Q: A strand-borne tyrosine with a lysine beside it marks this site on an Activator of Hsp90 ATPase homologue 1/2-like C-terminal domain-containing protein from Alphaproteobacteria.

The target is: MLARTEKMADDELVIERVFDAPVALVWRIWSDPEHLKRWFGPADFTCPVFELDFREGGTYRAMIHADKYGDSWFGGTFAQIRPNEKIVMSFAWEEGSGETHDTTITVTFAEKDGRTVQRFRQAPFPDVESRDSHYDGWSECLDKGLAYGERLAGEA

The starting nanobody is: QVQLQESGGGSVQAGGSLKLSCAASGRTSGLNVMGWFRQAPGQDREFVATIFWKGATDYADSVKGRFTISRDNAKNTGYLQMNSLKPEDTAVYYCAAAHPFASDPRSRFHYWGQGTQVTVSS

Co-folded model of the target and the binder:
């Protein structure tokens, strides 16, 4: 399923996905590190480490791996957590893994007609090239999250 | 913003060698993939080589065994050592760089240099 196209400012990315799954299940794949480790990362990446203190003011630290890239570490702090509705967190790559510039990720969830609309936004990026590169990676990552969440829903 | 500047191009006889450099400036933290492409007149831009932050490399079949890509992460500079040059290696060579957050970097380079001419005469 293709993401909806939204107008984006030059320093932001926005990616939307619609899950054929209830919002509680979609929330669970974001709030449980054992689920996150199974889907996080672009297409050829795995996520062997996802440390998560899932509360406002809590921190997270994760690592994605692909043989060509090695280990890429990132993390941040949760600014807001509204169960089944919204996660706001900072995001930065650790030095040597990617851009160290801090950004904010906002993920919102809304259930409509038994399906969940997930909206992923990240900003501010320092330039369009950095934004586009992250858009490509997040698009692959969120496709994996969609497939994983729908697979879990079908197993119920 | 990332800016890439190539140097080291020039003219050489067939069988000769050249070493290209690509200096990255600006926001260079996390340029996990650097690469080289080339374009001869009237041809599509062709992949030559990539190197990842941790040192893994990939090469086009046409240059394997003759070209060696390397990088100095402390200097934010990539290099392409070109040995046993042939007239068909004549092209403008472009440095490219990408953020690591994509599974196939050959098609997803977002930063490009302006190019440096390499001419190999028979």
């Amino acid at each position: 399923m293709l993401a909806r196209t939204e107008k984006m400012a030059d320093d932001e990315l926005v990616i939307e996905r619609v899950f054929d799954a209830p919002v509680a299940l979609v929330w669970r794949i974001w709030s449980d590190p054992e689920h996150l480790k199974r889907w996080f990362g672009p297409a050829d990446f795995t996520c062997p480490v996802f440390e998560l203190d899932f509360r406002e003011g809590g921190t997270y630290r994760a690592m994605i791996h692909a043989d060509k890239y090695g280990d890429s570490w990132f993390g941040g702090t949760f600014a807001q957590i509204r169960p089944n509705e919204k996660i706001v967190m900072s995001f930065a790559w650790e030095e040597g893994s990617g851009e160290t510039h801090d950004t904010t990720i906002t993920v919102t969830f809304a259930e409509k007609d038994g399906r969940t609309v997930q909206r992923f936004r990240q900003a501010p990026f320092p330039d369009v090239e950095s934004r586009d590169s992250h858009y490509d990676g997040w698009s692959e990552c969120l496709d994996k999250g969609l497939a994983y969440g729908e697979r879990l829903a079908g197993e119920a | 913003q990332v800016q890439l500047q190539e140097s080291g191009g020039g003219s050489v006889q067939a069988g000769g060698s050249l070493k290209l450099s690509c200096a990255a400036s600006g926001r260079t933290s996390g340029l996990n993939v650097m690469g080289w492409f080339r374009q001869a007149p009237g041809q599509d831009r062709e992949f030559v080589a990539t190197i990842f932050w941790k040192g893994a490399t990939d090469y086009a079949d046409s240059v394997k065994g003759r070209f060696t890509i390397s990088r100095d992460n402390a200097k934010n500079t990539g290099y392409l050592q070109m040995n046993s040059l042939k007239p068909e290696d004549t092209a403008v060579y472009y440095c490219a760089a990408a953020h690591p957050f994509a599974s196939d970097p050959r098609s997803r380079f977002h930063y490009w240099g302006q190019g440096t001419q390499v001419t190999v005469s028979s």

How should I read the outcomes?

A: Structures and binding outcomes alike are computed predictions, not measurements. Numbering is sequential along each chain, without an antibody scheme. Mutations are always in the binder, and each mutant is compared with the parent sequence, the best so far.

Q: What do H99F and H110Y in CDR3 do?

A: The start has no reliable pose, so the histidines' contacts are unknown. Predicted binding is stronger, and both mutations are kept. F99 rests on target E99, while Y110 lies along helix residues E129, D132, S133 and D136, hydrogen-bonding to D136. Larger rings may supply better packing.

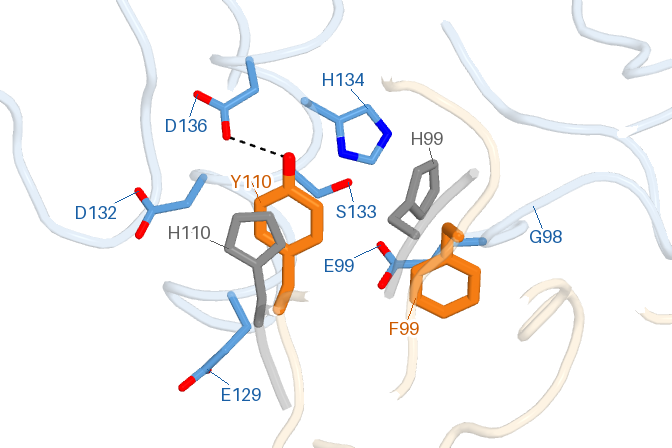
H99F and H110Y near target E99 and D136, with old side chains gray, new ones orange and target residues blue. Each close-up shows one of several predicted models, with close polar atoms joined by dashes; the text counts only contacts that most of the models share.

Q: And P105R with Y110Q?

A: P105 grazes target K68 and Y69, and Y110 covers the helix. The predicted loss is large, leaving no dependable pose. Removing the ring may cost packing, and arginine may repel K68.

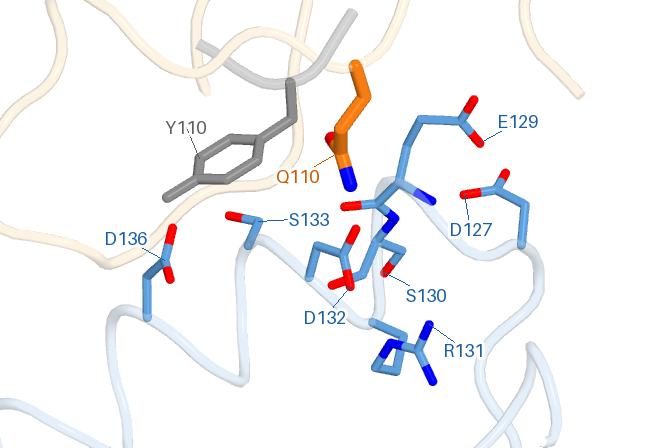
Y110Q beside target E129, D132, S133 and D136.

Q: How about F52W and R108G?

A: F52 in CDR2 sits against target K68 and Y69; R108 in CDR3 touches D136 and forms a salt bridge with E140. Predicted binding is weaker and the placement uncertain. Extra bulk or the missing charge could be responsible.

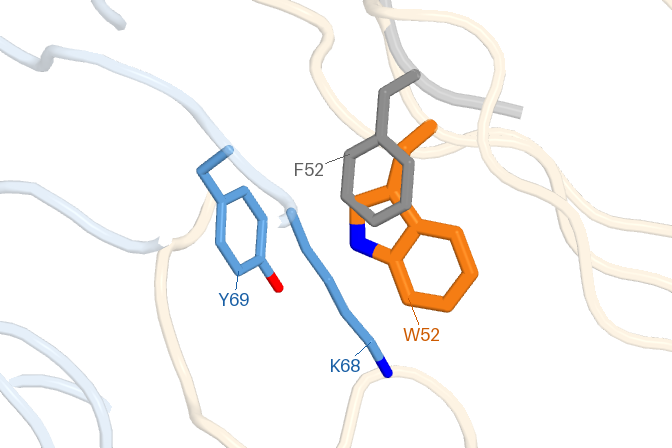
F52W beside target K68 and Y69.

Q: What if F99L accompanies Y110F?

A: The original rings meet target E99 and the helix, respectively. Predicted binding is far weaker, with no trustworthy pose. Phenylalanine lacks the hydroxyl to bond with D136, though leucine may share the blame.

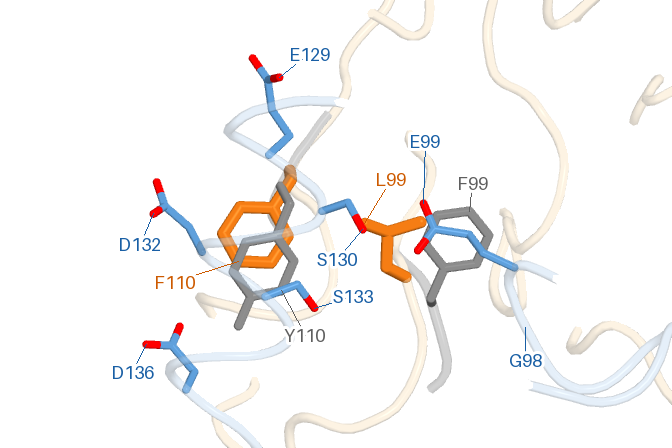
F99L and Y110F near target E99, S133 and D136.

Q: What about W53R in CDR2 with D104S in CDR3?

A: Neither old residue holds a steady contact. A predicted gain brings both mutations into the parent sequence. R53 hydrogen-bonds to the target backbone at Y69, D71 and G96, while S104 stays free and R108 loses its bridge to E140. The new bonds may help, as may less negative charge near an acidic surface.

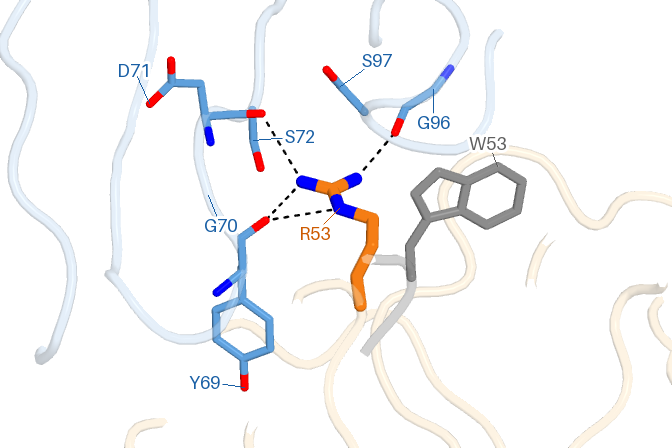
W53R near target Y69, D71 and G96.

Q: How do G30L and F101V fare?

A: G30 in CDR1 skims the target's G96–G98 loop, and F101 in CDR3 nestles among P42, F45, W93 and G137. The result is a predicted loss. L30 reaches G98, but binder S29 loses its bond to G96. V101 trades W93 and G137 for Y69, probably underfilling a hydrophobic pocket.

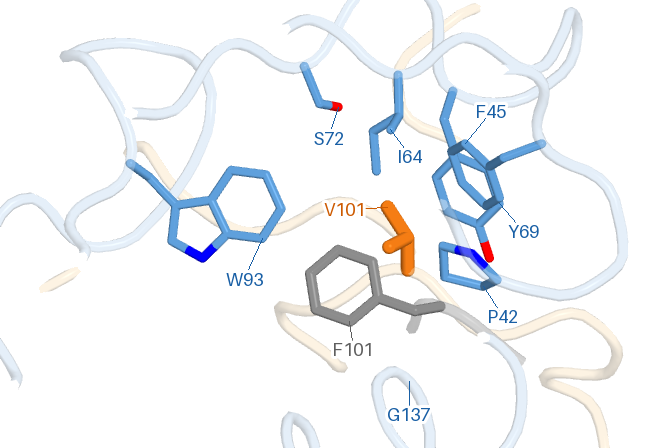
F101V among target P42, F45, Y69 and W93.

Q: And F99L with Y111F in CDR3?

A: F99 touches target E99 and bonds through its backbone to S133. Y111 hydrogen-bonds to E99 and D127 and leans on E129. Predicted binding weakens. The packing survives but those bonds vanish, which may outweigh a new salt bridge from binder R27 to E99.

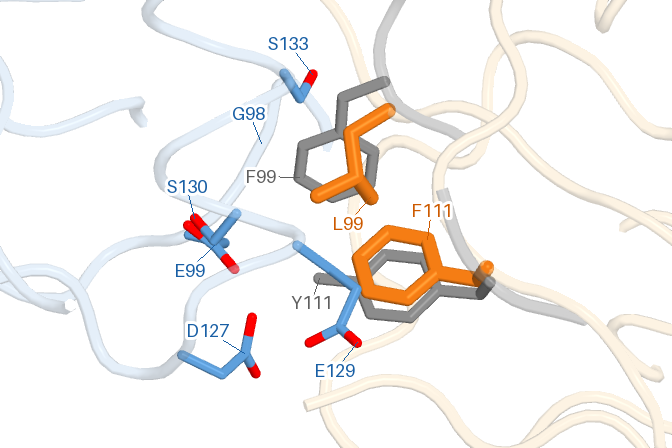
F99L and Y111F near target E99, D127 and E129.

Q: What comes of R53M, R108T and Y111H?

A: R53 bonds to the target backbone, R108 pairs with D136, and Y111 bonds to E99 and D127. A large predicted loss follows, without a credible pose. Disturbing several polar anchors together is the likely cause.

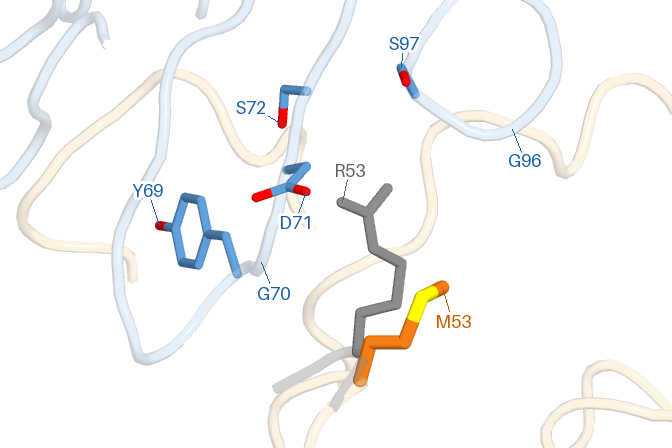
R53M near target Y69, D71 and G96.

Q: What about G30T with F52W?

A: G30 brushes the target's glycine-rich loop, and F52 contacts K68 and Y69. Predicted binding is weaker. W52 keeps those partners and T30 meets G98 and E99, but binder S29 loses its bonds to G96 and G98. A side chain at position 30 may displace its neighbour.

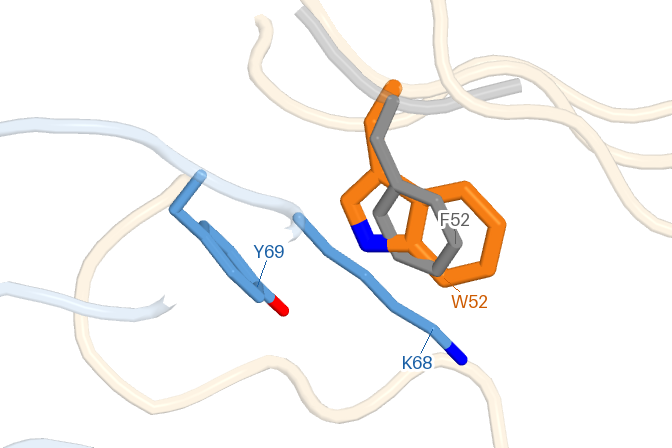
F52W against target K68 and Y69.

Q: And Y110R alone?

A: Y110 spans target E129, D132 and S133 and bonds to D136. This mutant shows a predicted loss. Arginine forms a salt bridge with D136 but leaves S133, suggesting that the ring's fit matters more here than complementary charge.

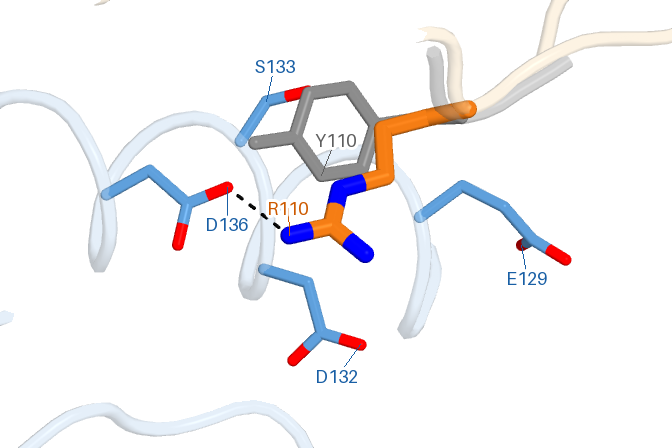
Y110R beside target E129, D132, S133 and D136.

Q: What happens with R53E plus A102S and S103T in CDR3?

A: R53 grips the target backbone, A102 lightly touches Y69 and E140, and the S103 backbone bonds to E140. Binding is predicted to be weaker. S102 bonds to Y69, and T103 bonds to E140 and touches F45, but E53 merely grazes G96. Glutamate cannot donate arginine's hydrogen bonds, a plausible explanation.

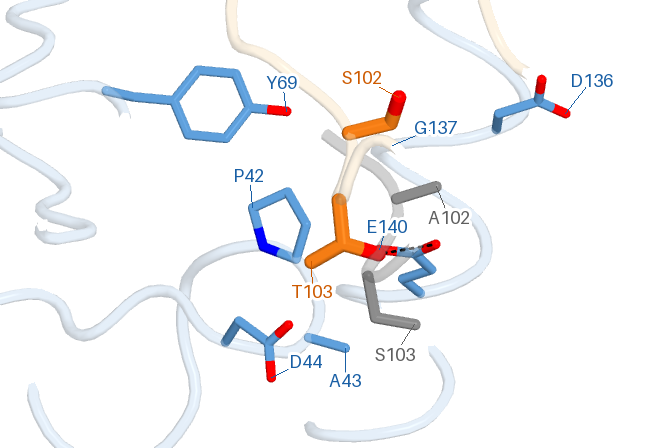
A102S and S103T near target Y69 and E140.

Q: How about G30I with F99P?

A: G30 skirts the target's G96–G98 loop, while F99 meets E99 and S133. The pair gives a predicted loss. I30 contacts G98 and E99, again with S29's loop bonds gone. P99 touches S133 without bonding, perhaps because proline has no backbone NH.

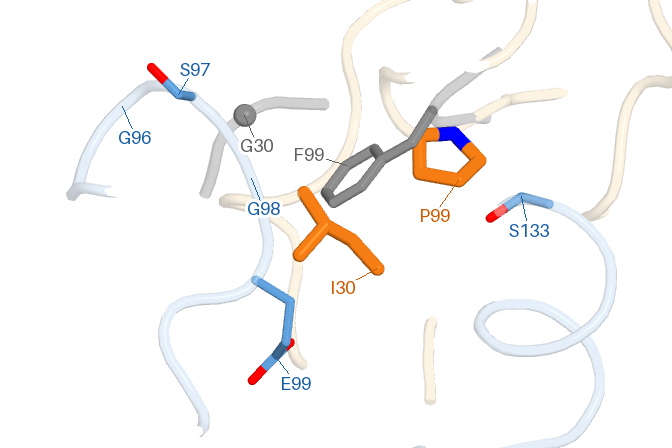
G30I and F99P near target G98, E99 and S133.

Q: What do V33T in CDR1 and K54N in CDR2 do?

A: V33 rests on target Y69, and K54 lies along K68, Y69 and G70. Predicted binding strengthens, so both carry forward. T33 only brushes Y69, while N54 bonds to the backbones of D67 and K68, and R108 regains E140. Replacing a like charge beside K68 with hydrogen bonds may explain it, though neither mutation is isolated.

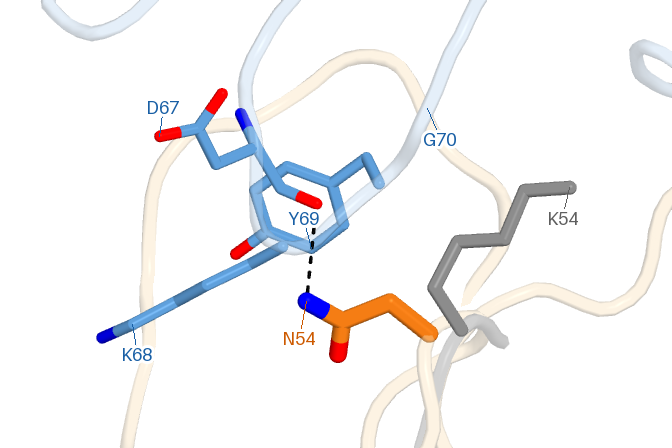
K54N beside target D67, K68 and Y69.

Q: And S29D, F99Y and S104K?

A: S29 in CDR1 bonds to the target backbone at G96 and G98, F99 touches E99, and S104 grazes Y69. Predicted binding is much weaker. Y99 and K104 keep similar contacts, but D29 loses the bonds. Its charge near target E99 is probably unfavorable.

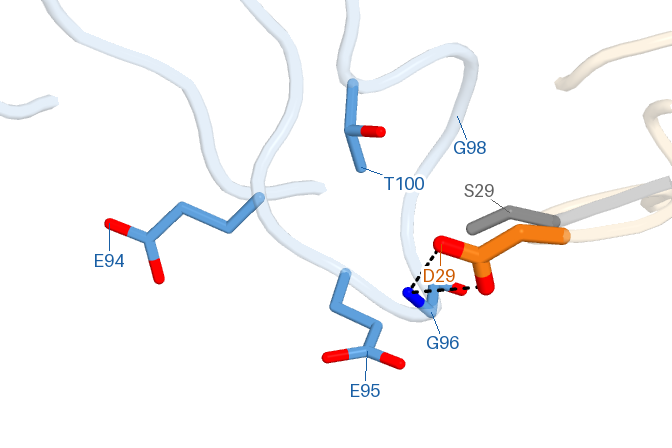
S29D near target E95, G96 and G98.

Q: What about P105D by itself?

A: This CDR3 proline has only glancing contact with target K68 and Y69. There is a predicted gain, and D105 joins the parent sequence. It has no steady partner, so direct contacts offer no explanation. The loop may settle differently, since the backbones of F101 and S104 gain bonds to target S133 and E140.

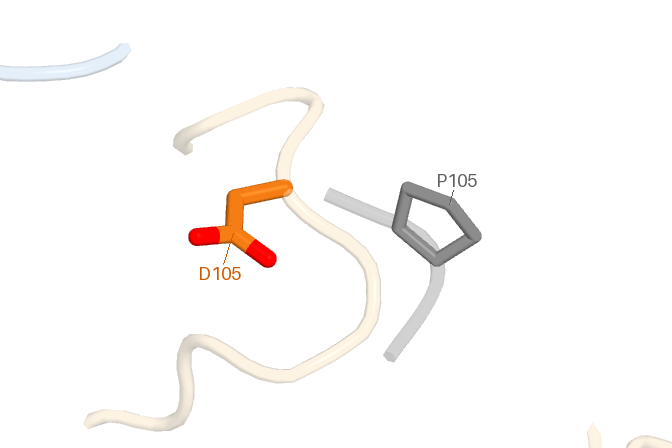
P105D, with the old binder laid onto the new pose and no target residue close enough to draw.

Q: How do N32A, A56N and S107R fare?

A: N32 in CDR1 touches target Y69 and bonds to its backbone; A56 in CDR2 and S107 in CDR3 lack steady contacts. Predicted binding is stronger, and all are kept. A32 retains only the packing, N56 and R107 remain free, and binder Q1 regains a backbone bond to D127. These contacts leave the cause unclear.

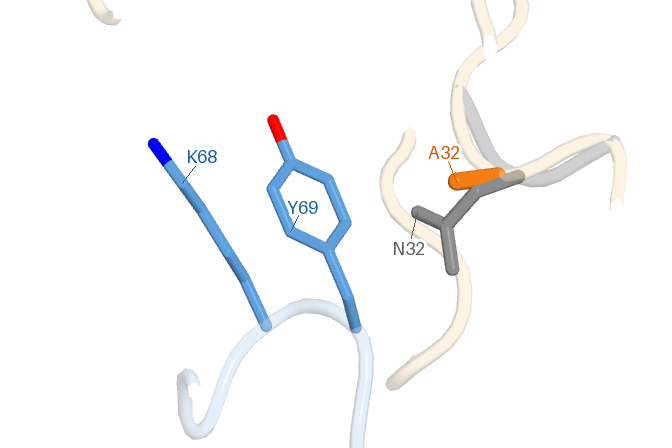
N32A beside target K68 and Y69.

Q: What follows from P100L and S103Y in CDR3?

A: P100 sits on target Y69, and S103 on D136. The predicted loss is large. L100 meets W93 instead, Y103 finds no lasting partner, and R53 and N54 lose backbone bonds to K68. Proline may be holding the loop in a useful shape.

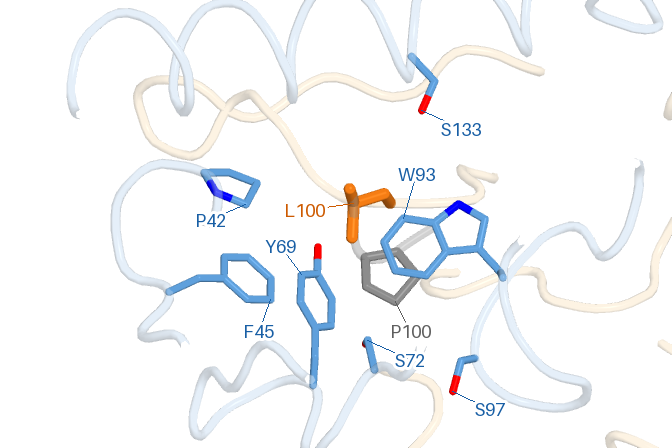
P100L near target Y69 and W93.

Q: And P100N with R106P?

A: P100 contacts target Y69, while R106 in CDR3 sits near the like-charged K68. Predicted binding is far weaker. The pose shifts, N100 bonds to the S133 backbone, and A32 leaves Y69. Removing one proline and adding another probably reshapes CDR3, outweighing any relief from repulsion.

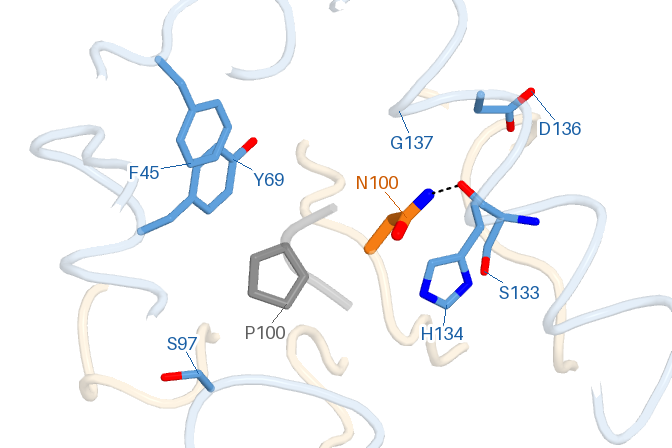
P100N near target Y69 and S133.

Q: Which design comes out best overall?

A: The one carrying N32A, V33T, W53R, K54N, A56N, H99F, D104S, P105D, S107R and H110Y. Its predicted binding is far stronger than the start's, with a confidently modelled interface.

Its sequence is: QVQLQESGGGSVQAGGSLKLSCAASGRTSGLATMGWFRQAPGQDREFVATIFRNGNTDYADSVKGRFTISRDNAKNTGYLQMNSLKPEDTAVYYCAAAFPFASSDRRRFYYWGQGTQVTVSS

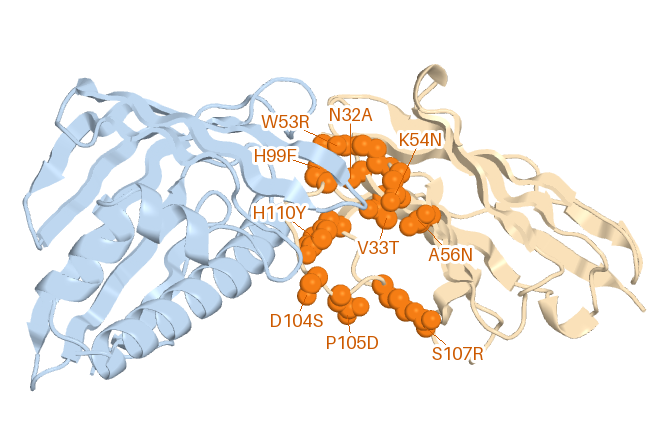
The whole final complex, target pale blue and binder pale orange, with side chains that differ from the start as orange spheres.

Q: What does this target want from a binder?

A: The predictions favor aromatic CDR3 residues: F101 in the pocket lined by target P42, I64, W93 and W138, F99 against G98 and E99, and Y110 and Y111 along the acidic helix, where R108 pairs with D136. Around target K68 and Y69, they favor packing from F52 and P100 and backbone hydrogen bonds from R53 and N54. The target's glycine-rich loop appears to suit small residues, S29 and G30, and aspartate is preferred to proline at binder position 105.

They disfavor arginine at 110 and, less certainly because the mutations come in combinations, bulk at 30, acids at 29 or 53, a smaller residue at 101 and replacement of P100.